# Minibinder variants against kinesin light chain

The target is kinesin light chain from Bdelloidea, possibly a single domain of it.

Target sequence: MGDYSKALEFYEKAHQIFEKALPSNHPGLASSYNNIGEVYRDMGDYSKALEFYEKSLKIREKALPSNHPDLATSYNNIGSVYDKMGDYSKALDFYEKALKIYEKALPPNYPNLSISYGNIGQVYNNMGNYFKALSFLEEALAIQQKTLPPSHPHIKETIRRINNVKKV

Starting binder: MSRRTFASLAQRIEDDAEELEEVIDEIEESDDDDDDEVLELLREALEALREALEVVRDALRRR

Folding the sequences together gives this model.
Amino acid sequence: MGDYSKALEFYEKAHQIFEKALPSNHPGLASSYNNIGEVYRDMGDYSKALEFYEKSLKIREKALPSNHPDLATSYNNIGSVYDKMGDYSKALDFYEKALKIYEKALPPNYPNLSISYGNIGQVYNNMGNYFKALSFLEEALAIQQKTLPPSHPHIKETIRRINNVKKV
Amino acid sequence: MSRRTFASLAQRIEDDAEELEEVIDEIEESDDDDDDEVLELLREALEALREALEVVRDALRRR
Repeated sequence: MGDYSKALEFYEKAHQIFEKALPSNHPGLASSYNNIGEVYRDMGDYSKALEFYEKSLKIREKALPSNHPDLATSYNNIGSVYDKMGDYSKALDFYEKALKIYEKALPPNYPNLSISYGNIGQVYNNMGNYFKALSFLEEALAIQQKTLPPSHPHIKETIRRINNVKKV
Repeated sequence: MSRRTFASLAQRIEDDAEELEEVIDEIEESDDDDDDEVLELLREALEALREALEVVRDALRRR
């Protein structure tokens, strides 16, 4: 923990300087907030993770068109924190916002669509809605199998998720 | 802390350092003399990221 805490201290110092040097709406600052949010999510500090993810989202909402993929990334990140916290209603709300962006902005069968379906399927599994969970996960797998090599890590993860649902 | 957790932190720091280098390059290509103070701050931030990364990489070598 000492090494991790020391590295994080330097990382947060760097971020504070970055905030001071650039305008509050700079896209690079949104990326930095997102990355720090991911660190806090990995630590299990979901309150801090949401704080930073929401700062990133605020910048992106002001700077980007409503169908921009980076907005979908922000929504997915917030949804993933709510899923880990067990607030599945909010998790679905944010994941569906991301899906709506991808459906409008991307060609059919684009890989980001499969990520959204996978995330939604996982939340339904956590809620105990196994029919909807499998429906979304199998759609994700179908897209991945059309667009990715069979050994791709995303395919392996989706199959793992499907198997987990079927074990219940 | 697990090796995977340290590797994740290293990746986040590396991503931010790469982004910051791109921002510095864009500002340096600008012909605006008022950018010197901003550039000094950004280089200080980059140094702090590199220190964070060194701590993580040393920890990974020990594991």

All structures and binding effects are computational predictions, not experimental measurements.

## 1. M1Y, I13M, A45I, A52F

Once M1Y, I13M, A45I and A52F are introduced, binding is expected to decrease sharply relative to the starting design, which remains the template (the best design so far). The variant cannot be placed reliably. In the template, the binder's second helix rests Ala45 against target Ala14 and Ile17, and Ala52 against target Ala7, Phe10 and Tyr11. Larger side chains may crowd these spots.

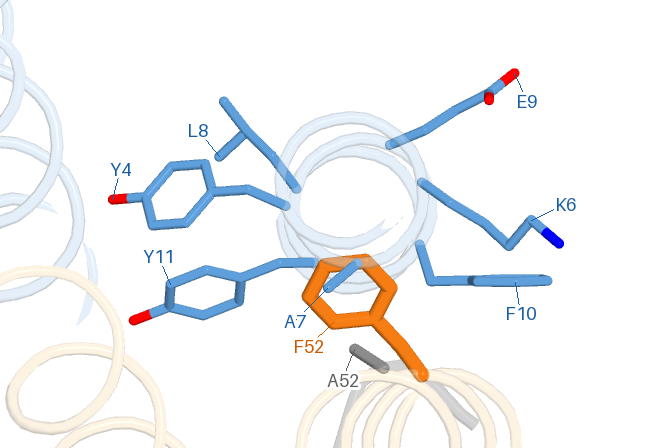
A52F laid onto the template's pose near target Ala7, Phe10 and Tyr11, with the old side chain gray, the new one orange and target residues blue. Throughout, dashed lines are the polar contacts of just the one model drawn; the description keeps to bonds found in a majority of the models.

## 2. L42M, E44D

With L42M and E44D in the binder, predicted affinity falls. Met42 keeps target Ala21 and Leu22 but loses Phe18, while the shorter Asp44 only grazes target Ile17. Binder Val23 also leaves target Leu22 and His26. Thinner coverage of this largely nonpolar patch may explain the decline.

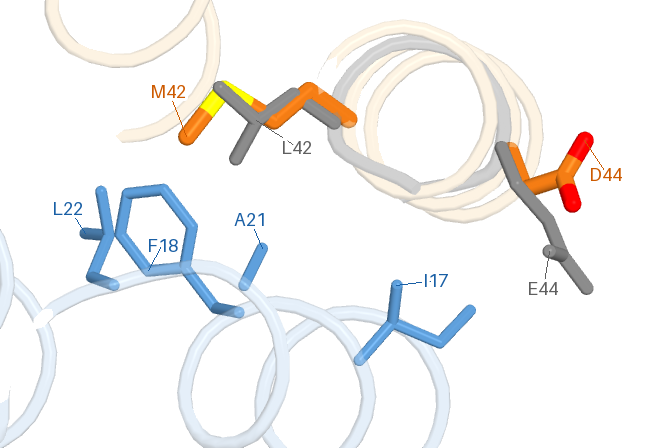
L42M and E44D beside target Ile17, Phe18, Ala21 and Leu22.

## 3. E19Q, L42A

Per the model, E19Q with L42A probably impairs recognition of the target. Gln19 meets target Gly28 as the glutamate did, but Ala42 gives up target Phe18 and Leu22 and scarcely reaches Ala21. Both replacements of binder Leu42 lose the aromatic ring, suggesting that leucine's branched tip suits this site.

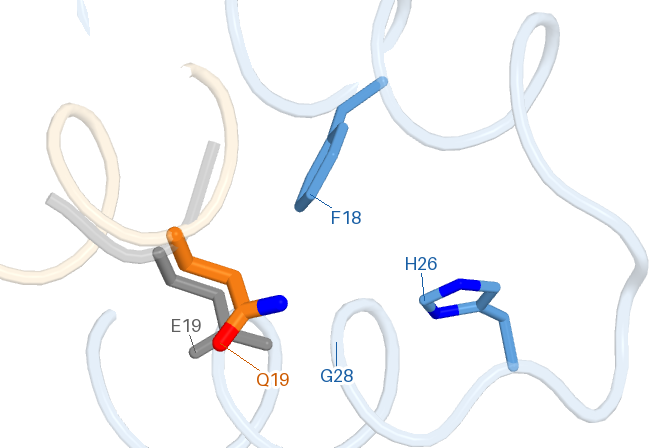
E19Q near target Phe18, His26 and Gly28.

## 4. R12A, D16T, A52Y, V55I

Once R12A, D16T, A52Y and V55I are combined, binding is expected to drop far below the template's, and no dependable pose emerges. Alanine cannot form the salt bridge from Arg12, on the binder's first helix, to target Glu38, and tyrosine again puts a ring at position 52. The individual effects cannot be separated.

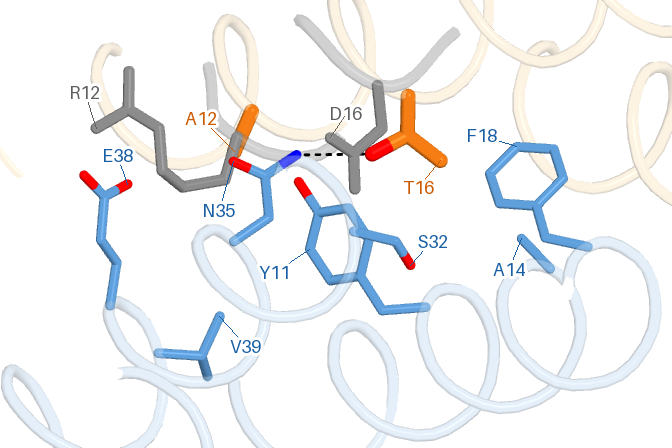
D16T and R12A near target Tyr11, Ser32, Asn35, Glu38 and Val39.

## 5. M1P, R12A, A45N, V55I

Putting M1P, R12A, A45N and V55I into the binder lowers predicted affinity steeply. Ala12 retains target Tyr11 and Asn35 but loses Val39 and the Glu38 salt bridge, and Ile55 loses target Lys6. Pro1 still touches target Tyr4, and Asn45 adds a hydrogen bond to the backbone of target Ala14. That bond apparently cannot offset the losses.

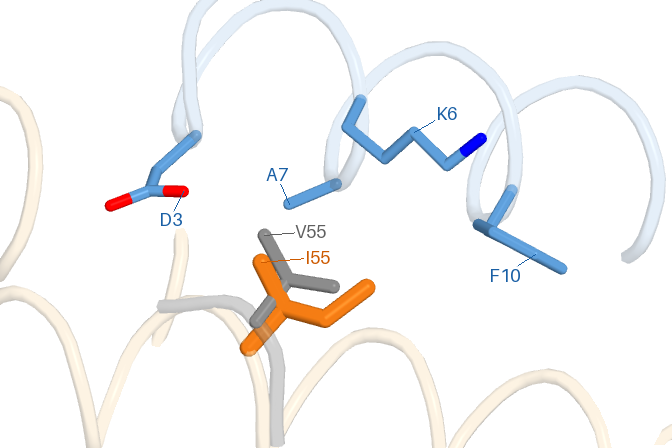
V55I beside target Asp3, Lys6, Ala7 and Phe10.

## 6. D16T, A48L

Per the model, D16T with A48L probably enhances recognition. Binder Ala48 touches only target Ala14, whereas leucine also reaches Phe10 and Lys13. Thr16 keeps the aspartate's hydrogen bonds to target Tyr11 and Asn35, though not to Ser32. Added nonpolar contact and one less charge in the interface could both help. This variant becomes the template.

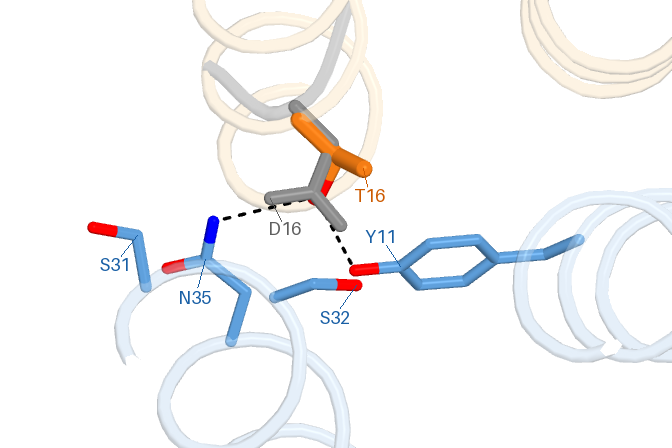
D16T among target Tyr11, Ser31, Ser32 and Asn35.

## 7. D15E, A45H, E51D, A59M

Once D15E, A45H, E51D and A59M are made, binding is expected to decrease greatly relative to the new template. The pose is uncertain. Histidine brings a polar ring to where binder Ala45 meets target Ala14 and Ile17, a plausible misfit, though shortening binder Glu51 beside target Phe10 could also matter.

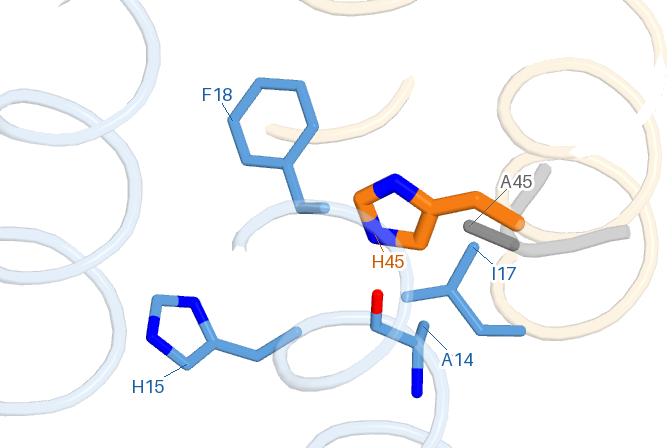
A45H near target Ala14, His15, Ile17 and Phe18.

## 8. L9F, E51L, A52V, A59Y

With L9F, E51L, A52V and A59Y in the binder, predicted affinity falls markedly. Phe9 adds target Ala7 and Leu8 to the leucine's partners, Tyr4, Tyr11 and Val39. However, binder Val52 and Arg12 lose target Tyr11, and neither Leu51 nor Tyr59 holds a lasting contact. Extra bulk may unsettle the neighboring residues.

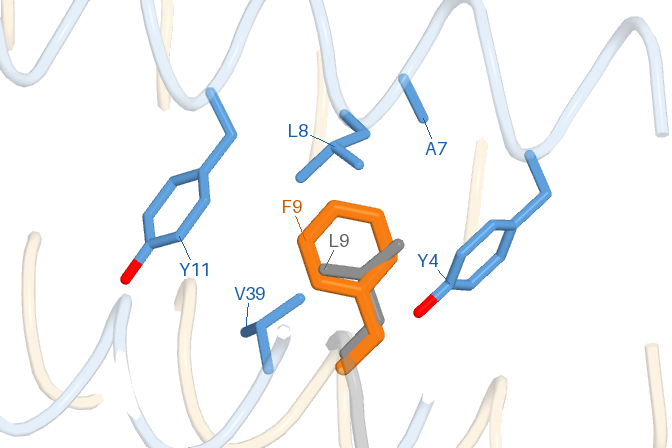
L9F among target Tyr4, Ala7, Leu8, Tyr11 and Val39.

## 9. A52H, R62E

Per the model, A52H with R62E probably impairs recognition severely, leaving no trustworthy pose. Position 52 again receives a ring, while the binder arginine that pairs with target Asp3 becomes an acid. Crowding and charge repulsion are both reasonable explanations.

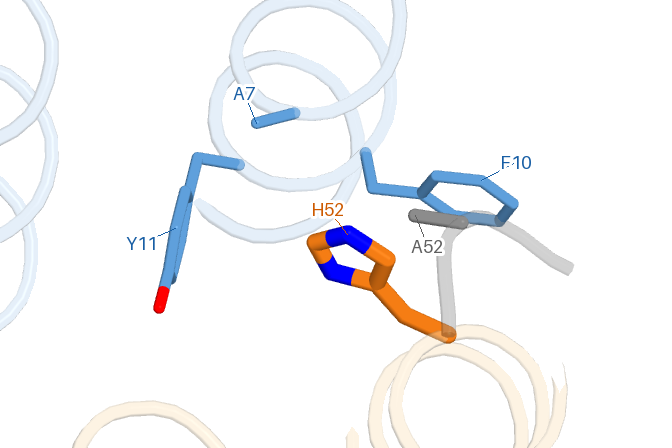
A52H beside target Ala7, Phe10 and Tyr11.

## 10. L41M, L48D, L49E, R63L

Once L41M, L48D, L49E and R63L are included, binding is expected to weaken drastically, and the complex is poorly defined. Binder Leu48 and Leu49 together cover target Phe10, Tyr11, Lys13 and Ala14. Acids here would probably shed water without adequate compensation. Leu63 also cannot keep the arginine's salt bridge to target Asp3.

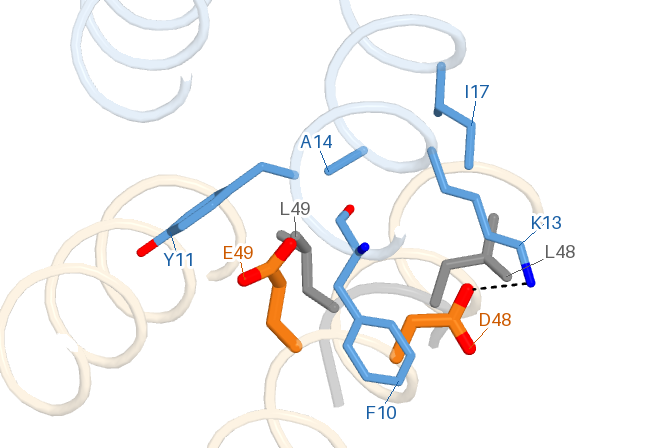
L48D and L49E near target Phe10, Tyr11, Lys13, Ala14 and Ile17.

## 11. R12T, I13R, D15L, A45H

Putting R12T, I13R, D15L and A45H into the binder sends predicted affinity far down, with no reliable placement. Threonine cannot pair with the charge of target Glu38, and arginine displaces the nonpolar binder Ile13 beside target Tyr11. Shifting the positive charge along the helix does not appear to rescue the fit, although His45 confounds the comparison.

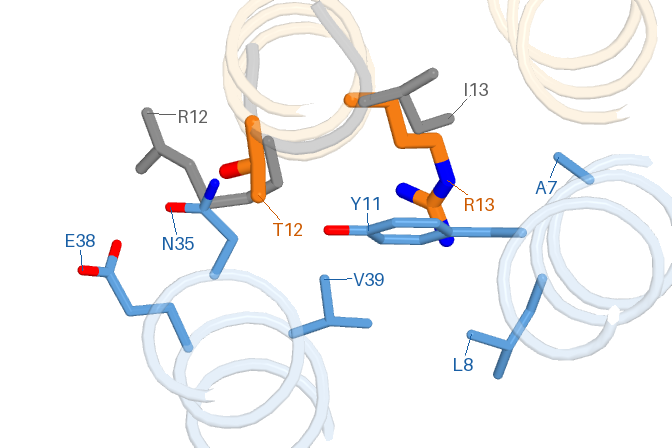
R12T and I13R laid onto the template's pose near target Tyr11, Asn35, Glu38 and Val39.

## 12. E44M, L48I

Per the model, E44M with L48I probably leaves recognition about the same. Met44 touches target Ile17 as the glutamate did, and Ile48 keeps target Phe10, Lys13 and Ala14, though binder Ala52 slips off target Tyr11. Position 48 seems to accept either branched hydrophobe. The template is unchanged.

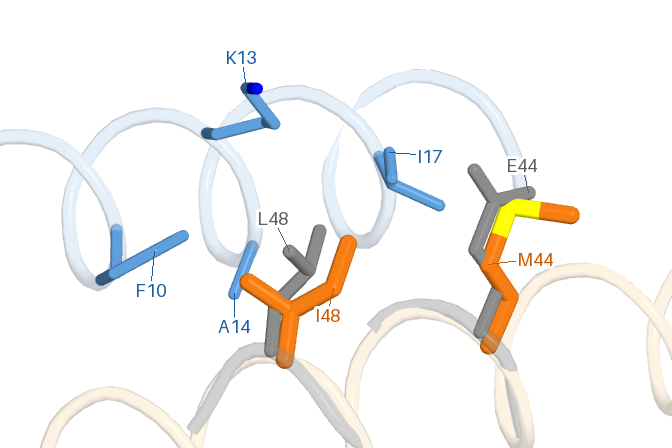
L48I and E44M beside target Phe10, Lys13, Ala14 and Ile17.

## 13. L9I, V55Y

Once L9I and V55Y are introduced, binding is expected to decrease substantially. Ile9 retains target Val39 but loses Tyr4 and Tyr11, and Tyr55 loses target Asp3. Binder Thr5 and Phe6 also lose their contacts with target Tyr4 and Asp3, respectively, suggesting that this end of the interface loosens.

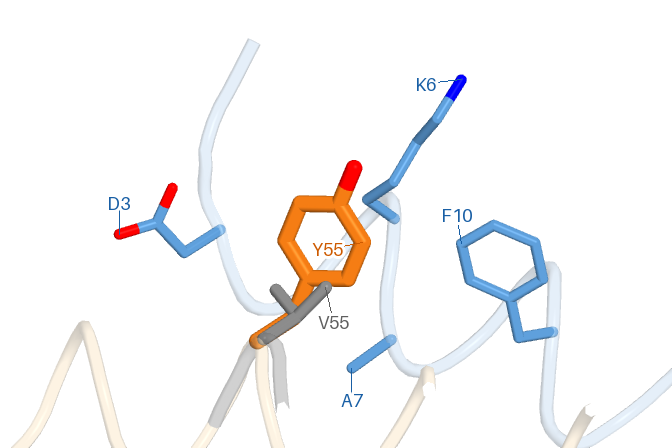
V55Y beside target Asp3, Lys6, Ala7 and Phe10.

## 14. L9I, E51G

With L9I and E51G in the binder, predicted affinity falls heavily. Ile9 meets target Tyr4 and Val39 but again misses Tyr11, and the same Thr5 and Phe6 contacts disappear from the binder. Gly51 hardly reaches target Phe10 and may weaken its own helix. The repeated pattern suggests that position 9 needs leucine's particular shape.

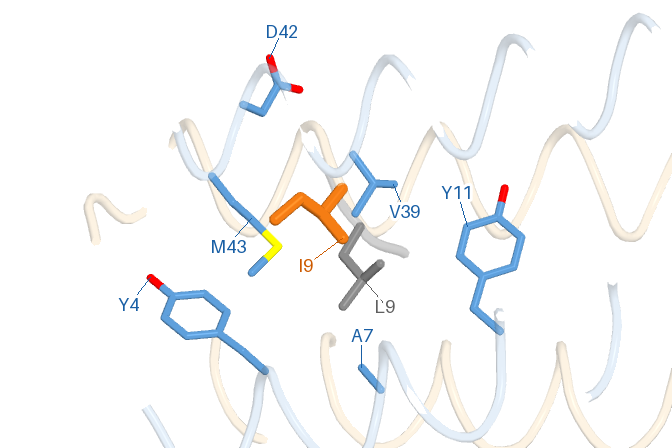
L9I near target Tyr4, Ala7, Tyr11 and Val39.

## 15. L41N, E44M, L48Q, A52D

Per the model, L41N, E44M, L48Q and A52D together probably do great harm to recognition, and the pose is unresolved. Asn41, Gln48 and Asp52 put polar groups along the binder face that covers target Ala7, Phe10, Ala14, Ile17 and Ala21. This nonpolar strip offers them little hydrogen bonding, a likely cause.

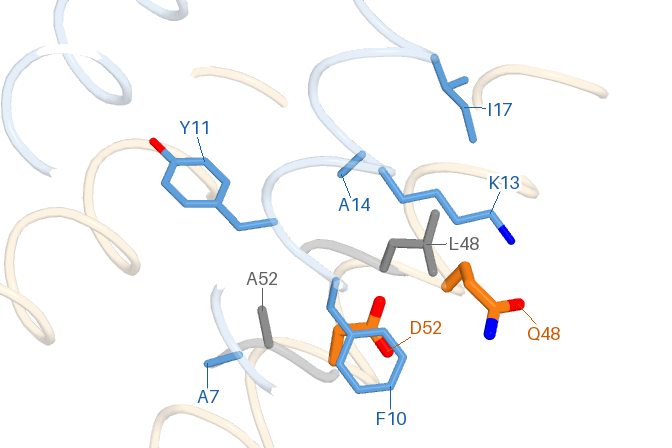
L48Q and A52D laid onto the template's pose near target Ala7, Phe10, Tyr11 and Ala14.

## 16. L20W, A45W, E51T, R63H

Once L20W, A45W, E51T and R63H are combined, binding is expected to decrease sharply, without a credible pose. Tryptophans replace both binder Leu20, beside target Phe18, and the small Ala45. Every enlargement at position 45 has accompanied a large predicted loss, consistent with limited room, though none is tested alone.

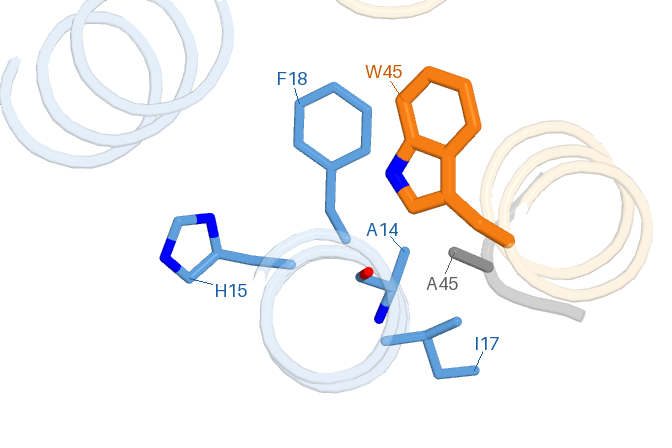
A45W near target Ala14, His15, Ile17 and Phe18.

## 17. T5M, F6Y, V23T, L41M

With T5M, F6Y, V23T and L41M in the binder, predicted affinity roughly holds. Met5 extends to target Asp42 and Met43, Tyr6 hydrogen bonds to the backbone of target Tyr4, and Met41 adds target Lys20. Thr23 keeps target Leu22 but loses Phe18 and His26. Gains and losses may cancel, and the template stays.

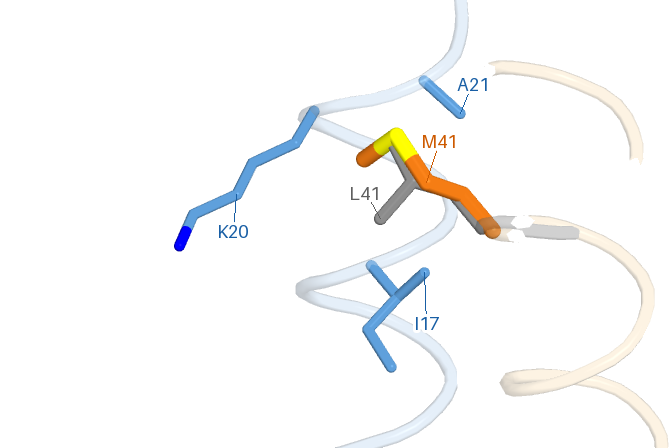
L41M beside target Ile17, Lys20 and Ala21.

## 18. T5Q, S8T, E19I, R63M

Per the model, T5Q, S8T, E19I and R63M together probably enhance recognition. Ile19 adds target Phe18 to the glutamate's Gly28 and Ser31 contacts, a sensible match of hydrophobe and ring. Gln5 trades target Tyr4 for a hydrogen bond to the backbone of target Asp42, with which binder Arg4 now forms a salt bridge.

These gains seem to outweigh Thr8 losing the serine's hydrogen bond to target Asp42 and Met63 losing the arginine's salt bridge to target Asp3. No single replacement can be credited, and the whole variant becomes the template.

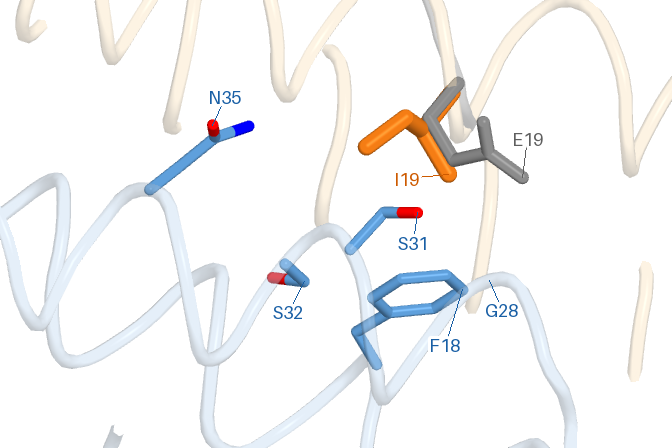
E19I near target Phe18, Gly28 and Ser31.

## 19. L20K, R62Y

Once L20K and R62Y are made, binding is expected to fall far below the template's. Lys20 still touches target Phe18 and hydrogen bonds to the backbone of target Ala14, but brings charge into a nonpolar site. Tyr62 cannot sustain the arginine's salt bridge to target Asp3, and binder Arg4 loses target Asp42. Binder Arg12 also ends up near the like charge of target Arg41. Poorer electrostatics probably contributes.

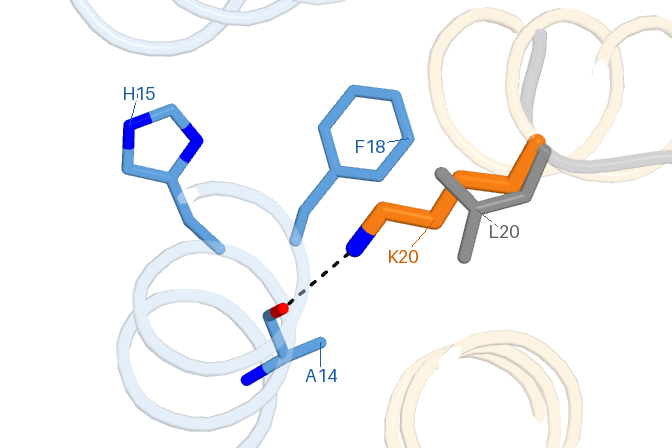
L20K near target Ala14, His15 and Phe18.

## The best design and what the target favors

Variant 18 is the best overall, carrying T5Q, S8T, D16T, E19I, A48L and R63M. It is predicted to bind far better than the starting design, with a confidently modelled interface.

Final binder: MSRRQFATLAQRIEDTAEILEEVIDEIEESDDDDDDEVLELLREALELLREALEVVRDALRRM

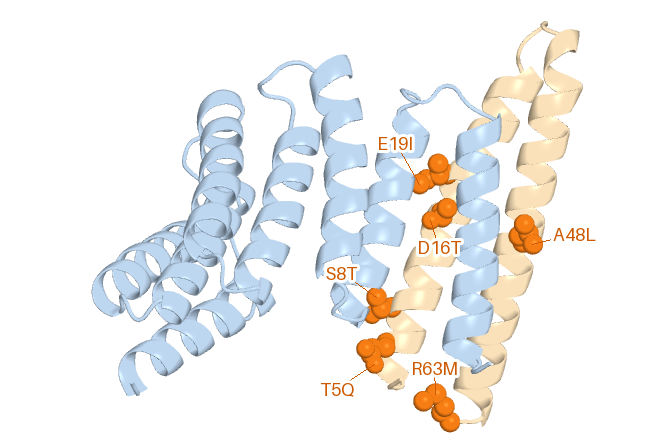
The whole final complex, with the target pale blue, the binder pale orange and side chains that differ from the start as orange spheres.

The predictions favor two helices covering the target's nonpolar strip from Tyr4 through Phe10, Tyr11, Ala14 and Phe18 to Leu22. On the binder, that means leucine at 9, 20, 42 and 49, leucine or isoleucine at 48, isoleucine at 13 and 19, and a hydrophobe at 41. Ala45, Ala52 and Val55 appear best kept compact.

Among polar contacts, the models favor binder Thr16 hydrogen bonding to target Tyr11 and Asn35, Arg12 pairing with target Glu38, Arg62 with target Asp3, and Arg4 and Gln5 engaging target Asp42. Binder Arg63 appears dispensable, while every variant replacing Glu51, beside target Phe10, fares poorly.

Because replacements always come in groups, these preferences are inferences. The predictions argue against enlarging binder positions 45 and 52, reshaping Leu9 or Leu42, removing Arg12 or Arg62, and burying charges against the target's nonpolar strip.